The target is dihydrofolate reductase from Clostridia.

Target sequence: MNLIAAVDQNWAIGHQNRLLVRISADLKRFKALTMGHPVILGRKTLETFPGGRPLPGRENYILSTNRAFEVENARVLHTMGEALAACPADAFVIGGESVYRALLGVCDTAYVTKIHAAYPADAWFPNLDALPDWVCSTEEPAIVENGVTFHYTVYQRKK

Starting minibinder sequence: RDTKYYVKLLQEYKHKFSKEHQAKVDEVAAFYKENGDDMMKAPRIRRMFFEGQLALSEVLFLL

Modelled complex:
């Protein structure tokens, strides 16, 4: 399975259930990479989408322990065991922090956009540079958009 | 490799579990240290590991 995230200099992904910064080029890249693949996300991440709706053109797997939670045009899963059994190998884990942590152990590739700033935050992506089984295999040149500098990376699980 | 990661994850969140589950996590972690992935061939330890995974889901997906 794959992970995809945009992180700041401290591996932060969000603050108060919002993205740290919106980068149009990164949102287009996210769409291009995930389109036609299943996506796995928590309820909080779903609520950050326009209208609180699942991503179009992708099979959405929503993780929530609330068994009364229902969402149109998505599949709700209630445990890590259900997620590990149901989610295809080409799926993308798209957040938030607890879902990244829960599923990192079955992922082999991470698409990490690195934002060259530090923001106030309350949610983080696992620091892959601190994990001996992960290596940064690809690093693209920096891009500037609306005063924000960022670059794309790909991490691979070694073993 | 998933077993190693998830044993470490159970230990990280252990303090949020019941005292019964904390003891089961300790036993699983001790058995893993001595036996590695062979712990999955021991039915009682394997069951305790999967019980820990269920408890972990309740902690992680409530937050």
């Amino acid at each position: 399975m794959n992970l995809i995230a945009a992180v700041d200099q401290n591996w932060a992904i969000g603050h108060q259930n919002r993205l740290l910064v919106r980068i149009s080029a990164d949102l287009k890249r996210f769409k291009a990479l995930t389109m036609g693949h299943p996506v796995i996300l928590g309820r909080k991440t779903l609520e950050t989408f326009p209208g609180g709706r699942p991503l179009p053109g992708r099979e959405n797997y929503i993780l929530s322990t609330n068994r009364a939670f229902e969402v149109e045009n998505a599949r709700v899963l209630h445990t890590m065991g259900e997620a590990l059994a149901a989610c295809p190998a080409d799926a993308f884990v798209i957040g938030g922090e607890s879902v990244y942590r829960a599923l990192l152990g079955v992922c082999d590739t991470a698409y990490v956009t690195k934002i060259h700033a530090a923001y106030p935050a309350d949610a983080w992506f696992p620091n892959l540079d601190a994990l001996p089984d992960w290596v940064c295999s690809t690093e693209e040149p920096a891009i500037v958009e609306n005063g924000v500098t960022f670059h794309y990376t790909v991490y691979q699980r070694k073993k | 490799r998933d077993t190693k990661y998830y044993v470490k994850l159970l230990q990280e969140y252990k303090h949020k579990f019941s005292k019964e589950h904390q003891a089961k996590v300790d036993e699983v972690a001790a058995f893993y240290k001595e036996n590695g992935d062979d712990m999955m061939k021991a039915p009682r330890i394997r069951r305790m590991f999967f019980e820990g995974q269920l408890a972990l889901s309740e902690v992680l997906f409530l937050l």

All structures and binding outcomes here are computed predictions, not measurements.

The binder with Leu54Asn/Leu63Asn is predicted to bind the target far more avidly than the starting design. In the binder's fourth helix, Leu54 rests against target Thr79, whereas Asn54 hydrogen-bonds to the backbone of target Gly81. At the binder's C-terminus, Leu63 makes a backbone hydrogen bond to target Lys44, while Asn63 only grazes that region. A polar side chain may suit the exposed backbone at Gly81, but neither change is tested alone. This candidate becomes the incumbent.

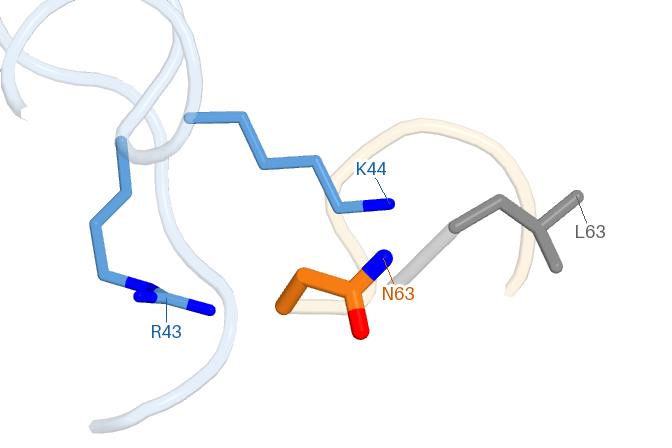
Leu63Asn near target Arg43 and Lys44, with the old binder laid onto the new pose, the old side chain gray, the new one orange and target residues blue. Only one of the repeated predictions is pictured each time, with dashes for its possible hydrogen bonds; some don't hold up in repeat predictions, and the text doesn't count them.

With Arg1Thr/Glu12Asp/Asn63Leu, the complex is expected to form less readily than with the incumbent. Thr1 gains contact with target Val106, and position 63 remains peripheral. In the binder's first helix, Glu12 forms a salt bridge with target Arg101 that the shorter Asp12 does not keep. That loss may contribute, though its effect cannot be separated from the other changes.

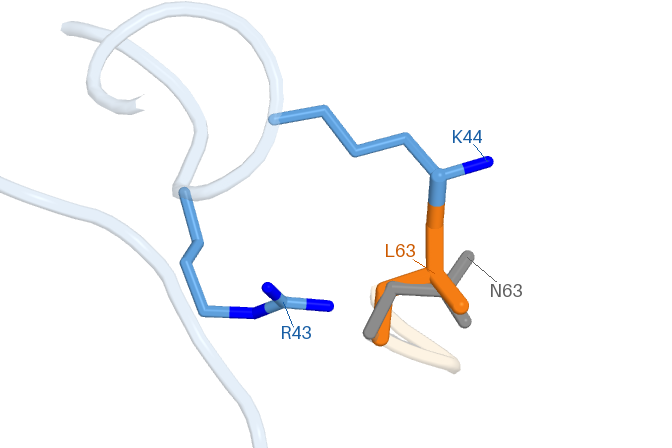
Asn63Leu beside target Arg43 and Lys44.

The Leu9Trp/Ser57His variant shows greatly reduced predicted binding and cannot be placed reliably on the target. In the incumbent, Leu9 of the first helix lies at the edge of target Arg101 and Ala102. Ser57, in the fourth helix, fits against target Thr79 and hydrogen-bonds to the backbone of Met80. Both replacements introduce bulky rings, so crowding is a plausible cause.

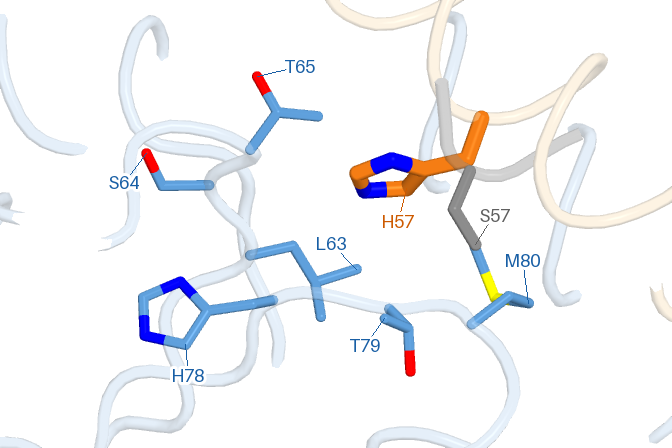
Ser57His among target Leu63, Ser64, Thr65, His78, Thr79 and Met80.

Given Tyr5Ile/Phe61Ile, the model expects sharply diminished binding, with no dependable pose. Binder Tyr5 normally lies against target Leu104 and Gly105 and hydrogen-bonds to the backbone of Arg101. Phe61, in the binder's C-terminal loop, nestles among target Leu63, Ser64, Thr79, Met80 and Ala102, its backbone bonded to that of Thr65. Isoleucine is hydrophobic but offers neither a broad ring nor a hydroxyl, so either site could suffer.

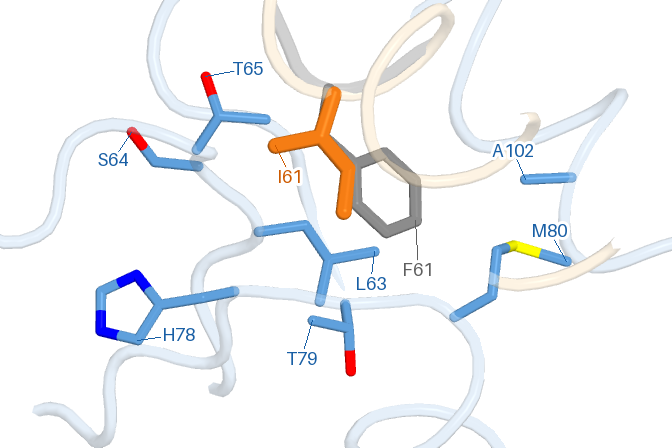
Phe61Ile laid onto the earlier pose, with target residues including Leu63, Thr79, Met80 and Ala102.

Leu56Asp is computed to be far weaker than the incumbent. Leu56, in the binder's fourth helix, only brushes target Met80, so lost contact hardly explains why the candidate has no clear docking position. Aspartate is a poor helix former and is costly to bury, and it may disturb the binder's own fold.

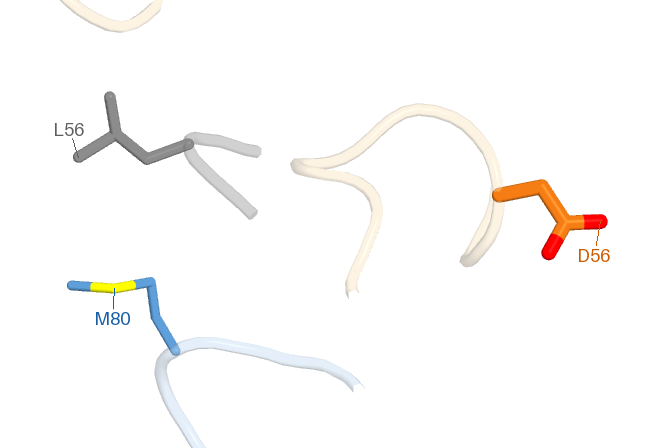
Leu56Asp laid onto the earlier pose, beside target Met80.

Arg1Met/Tyr5Met/Asn63Asp is predicted to reduce affinity greatly, leaving the arrangement of the complex uncertain. The incumbent's terminal residues, Arg1 and Asn63, touch the target only lightly, whereas its Tyr5 supplies both packing and a hydrogen bond. Suspicion again falls on the loss of that tyrosine, although it is not isolated here either.

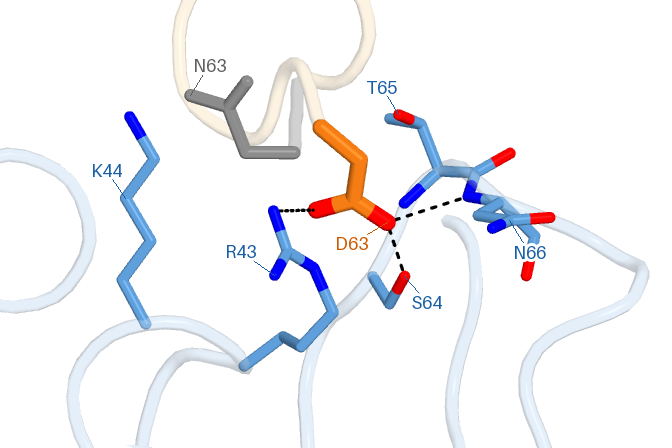
Asn63Asp near target Arg43, Lys44, Ser64, Thr65 and Asn66.

The binder with Tyr6Ile/Tyr13Asp/Asn63Glu is expected to bind far less avidly than the incumbent, and no reliable complex emerges. In the first helix, Tyr6 covers target Met80, Ala102 and Gly105 and hydrogen-bonds to the backbones of the latter two. Binder Tyr13 hydrogen-bonds to target Arg101. Isoleucine lacks the hydroxyl, and aspartate, despite a charge that complements arginine, may be too short to stand in for tyrosine.

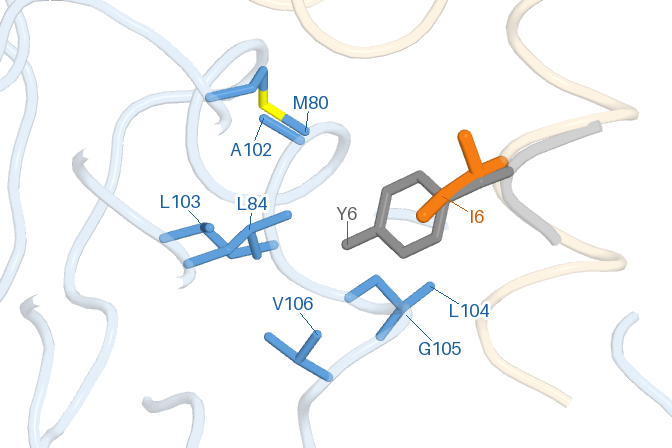
Tyr6Ile laid onto the earlier pose, with target Met80, Leu84 and Ala102 through Val106.

With Leu62Lys/Asn63Arg, the modeled complex forms about as readily as before. Binder Lys62 skims target Thr65 just as leucine does, while Arg63 brings a positive charge near target Arg43. Binder Asn54 loses its bond to target Gly81, but binder Glu58 and Phe61 gain contacts with target Thr65 and Val99, respectively. The gains and losses may cancel, and the incumbent stays.

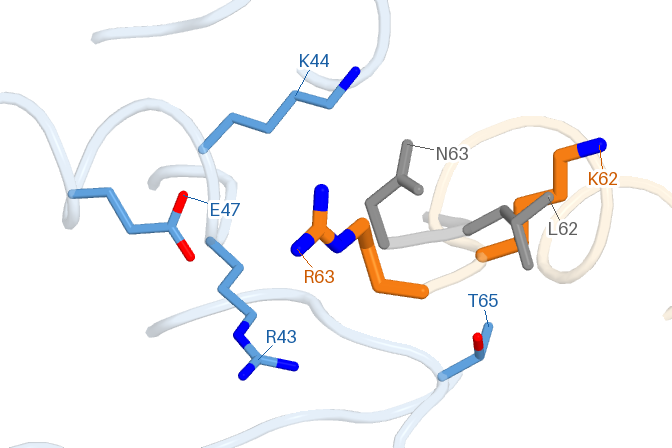
Leu62Lys/Asn63Arg with target Arg43, Lys44, Glu47 and Thr65.

The Leu60His variant shows much poorer predicted binding and no settled pose. Leu60, at the end of the binder's fourth helix, lies against target Ser98 and Ala102 and makes a backbone hydrogen bond to Ser98. Because this change stands alone, the loss belongs to position 60. A rigid, polar ring probably fits this small patch less well than leucine does.

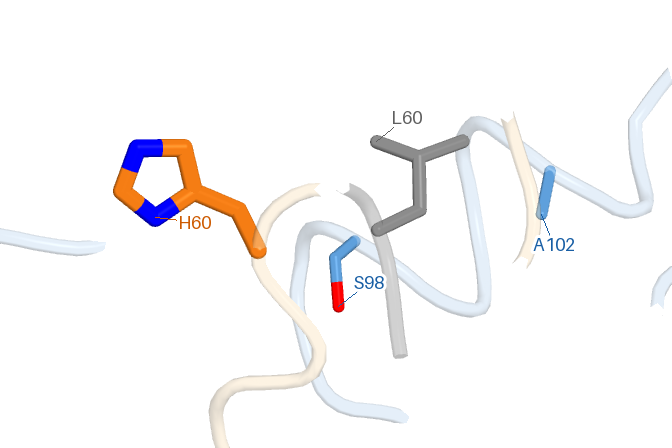
Leu60His laid onto the earlier pose, beside target Ser98 and Ala102.

Given Asp2Asn/Tyr13Phe/Leu56Val, expected binding is greatly diminished. Binder Asn2 replaces a like-charge encounter with target Asp133 by a hydrogen bond, but gives up the salt bridge to target Arg157. Phe13 touches target Arg101 without the hydrogen bond that tyrosine makes, and Val56 has no lasting target contact.

The effects spread further. Although binder Phe61 gains packing, Asn54 and Ser57 lose their hold on the target segment from Thr79 to Gly81. The combined loss of polar interactions seems to outweigh the gains.

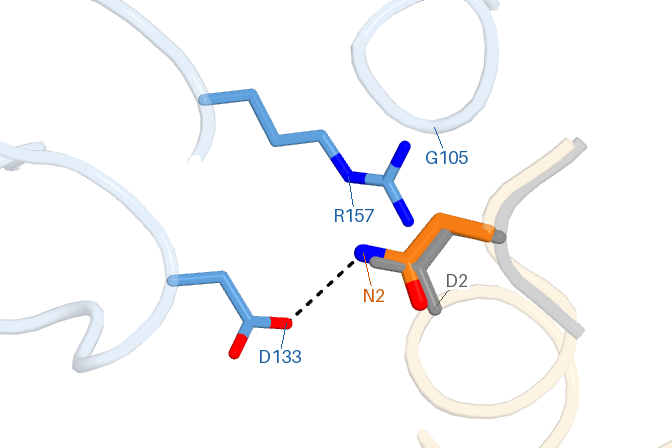
Asp2Asn with target Gly105, Asp133 and Arg157.

Against the incumbent, Leu60Val is predicted to be far weaker. The binder keeps its backbone hydrogen bond and packing with target Ser98, but the shorter valine no longer reaches target Ala102. Valine is also less favorable in a helix. Taken with the histidine result, this suggests that position 60 needs leucine's length and shape as well as its nonpolar character.

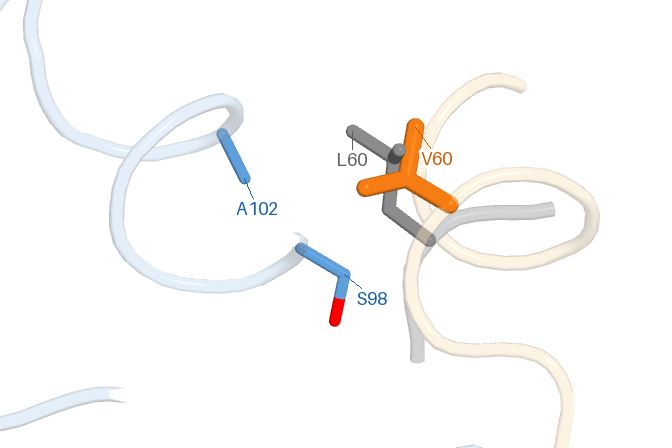
Leu60Val beside target Ser98 and Ala102.

Gln53Asn/Leu60Phe/Phe61Tyr is predicted to reduce affinity severely, and its placement is unresolved. Binder Gln53 has only glancing contact with target Met80 and Leu84, but the other changes enlarge closely fitted residues. Phe60 may crowd target Ser98, and Tyr61 may push a hydroxyl into a site that suits a plain ring. The blame cannot be divided among them.

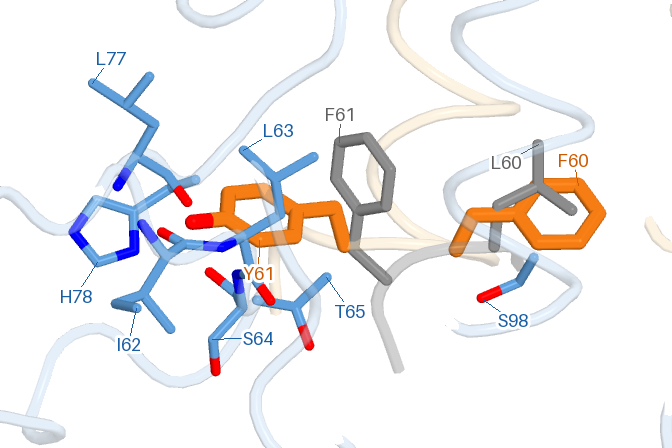
Leu60Phe/Phe61Tyr laid onto the earlier pose, with target Ile62 through Thr65, Leu77, His78 and Ser98.

The binder with Leu9Asp/Ser57Ile/Asn63Trp is modeled as binding far less avidly, without a trustworthy pose. Asp9 puts a charge at a formerly nonpolar position, Ile57 replaces the small serine that meets target Thr79 and Met80, and Trp63 adds bulk at the terminus. The result is consistent with limited room at position 57, though both replacements of that serine come with a change at position 9.

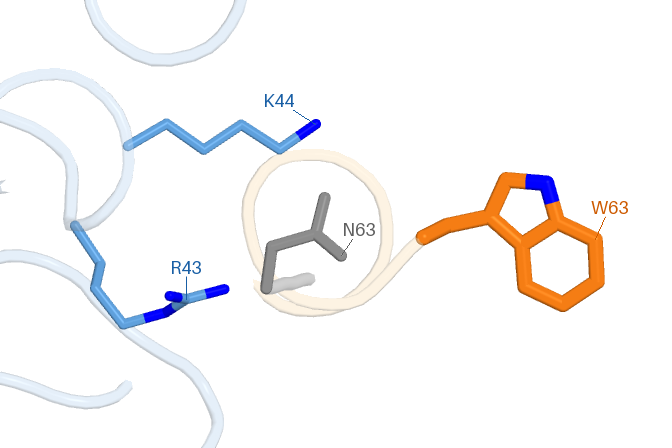
Asn63Trp laid onto the earlier pose, near target Arg43 and Lys44.

With Leu9Glu, the complex is predicted to form far less readily, and no convincing geometry results. Glutamate might seem a natural partner for nearby target Arg101, and the light contacts of Leu9 do not explain so large a loss. The leucine may support the binder's core or its neighboring tyrosines. This sensitivity also means that position 9 could account for both losses involving Ser57.

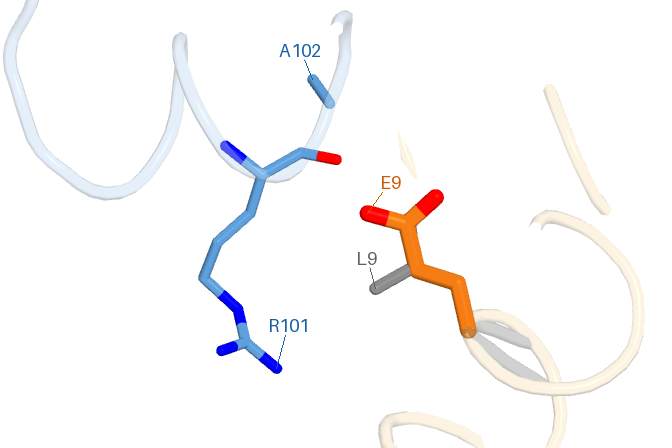
Leu9Glu laid onto the earlier pose, beside target Arg101 and Ala102.

The Leu62Asp variant shows greatly improved predicted binding. Where leucine merely skims target Thr65, Asp62 settles against target Arg43 and Lys44 and hydrogen-bonds to their backbone. Its own backbone bonds to target Ser64 and Thr65, and binder Tyr6 gains contact with target Val106.

Arg43 and Lys44 lie at the start of a target helix, where free backbone NH groups and nearby positive charges would favor a short carboxylate. Leucine and lysine cannot accept such bonds through their side chains, which may explain why neither engages the site. This candidate becomes the incumbent.

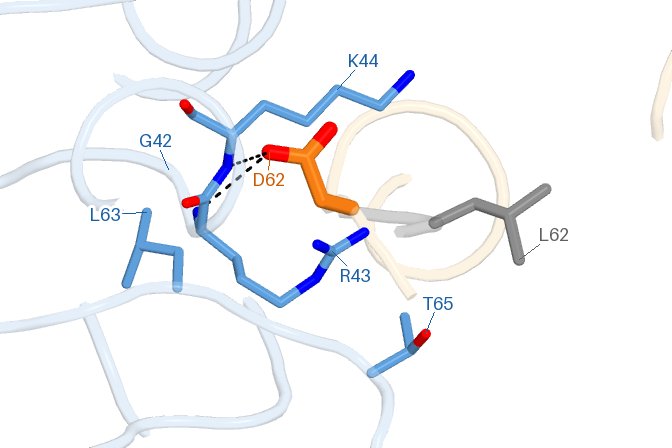
Leu62Asp with target Gly42, Arg43, Lys44, Leu63 and Thr65.

Given Arg1Leu/Glu12Lys/Gln53Leu, the model expects improved binding over the new incumbent. Leu1 touches target Val106, as Arg1 does in that design, and Leu53 remains at the fringe of target Met80 and Leu84. Lys12 trades the salt bridge with target Arg101 for a like-charge approach, so the direct contacts do not explain the gain. Elsewhere, binder Leu9 now rests on target Arg101 and binder Phe50 on target Leu84, suggesting slightly closer seating of the helices. All three changes are kept, with none credited individually.

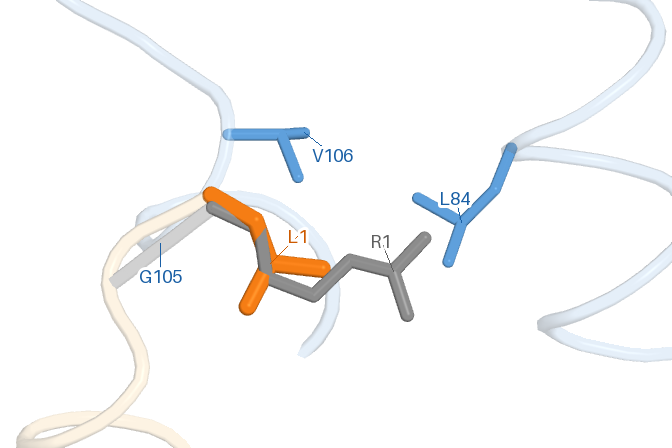
Arg1Leu near target Leu84, Gly105 and Val106.

The best design overall carries Arg1Leu/Glu12Lys/Gln53Leu/Leu54Asn/Leu62Asp/Leu63Asn and is predicted to bind far better than the start.

Final sequence: LDTKYYVKLLQKYKHKFSKEHQAKVDEVAAFYKENGDDMMKAPRIRRMFFEGLNALSEVLFDN

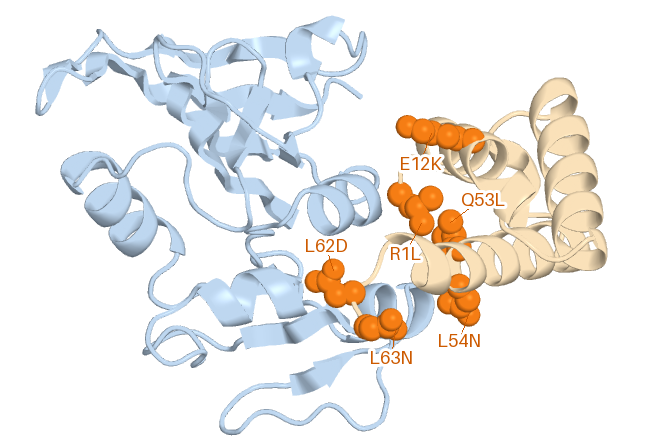
The whole final complex, with the target pale blue, the binder pale orange and side chains that differ from the start as orange spheres.

The predictions favor a binder that combines close packing with hydrogen bonds to the target's backbone. Single changes give the firmest guidance: aspartate at binder position 62 to meet target Arg43 and Lys44, leucine at 60 to span target Ser98 and Ala102, and leucine rather than an acid at 9 and 56.

Contacts and grouped changes also support binder tyrosines at 5, 6 and 13 along the target stretch from Arg101 to Val106, and aspartate at 2 opposite target Arg157. Around target Thr79 to Gly81, they favor the binder's aromatic Phe61 and its small, polar Asn54 and Ser57. Binder positions 1, 12, 53 and 63 appear more adaptable, and the salt bridge from position 12 is dispensable. The predictions argue against removing the interface rings or their hydroxyls, reshaping Leu60, and assuming that a leucine with little target contact is free to change.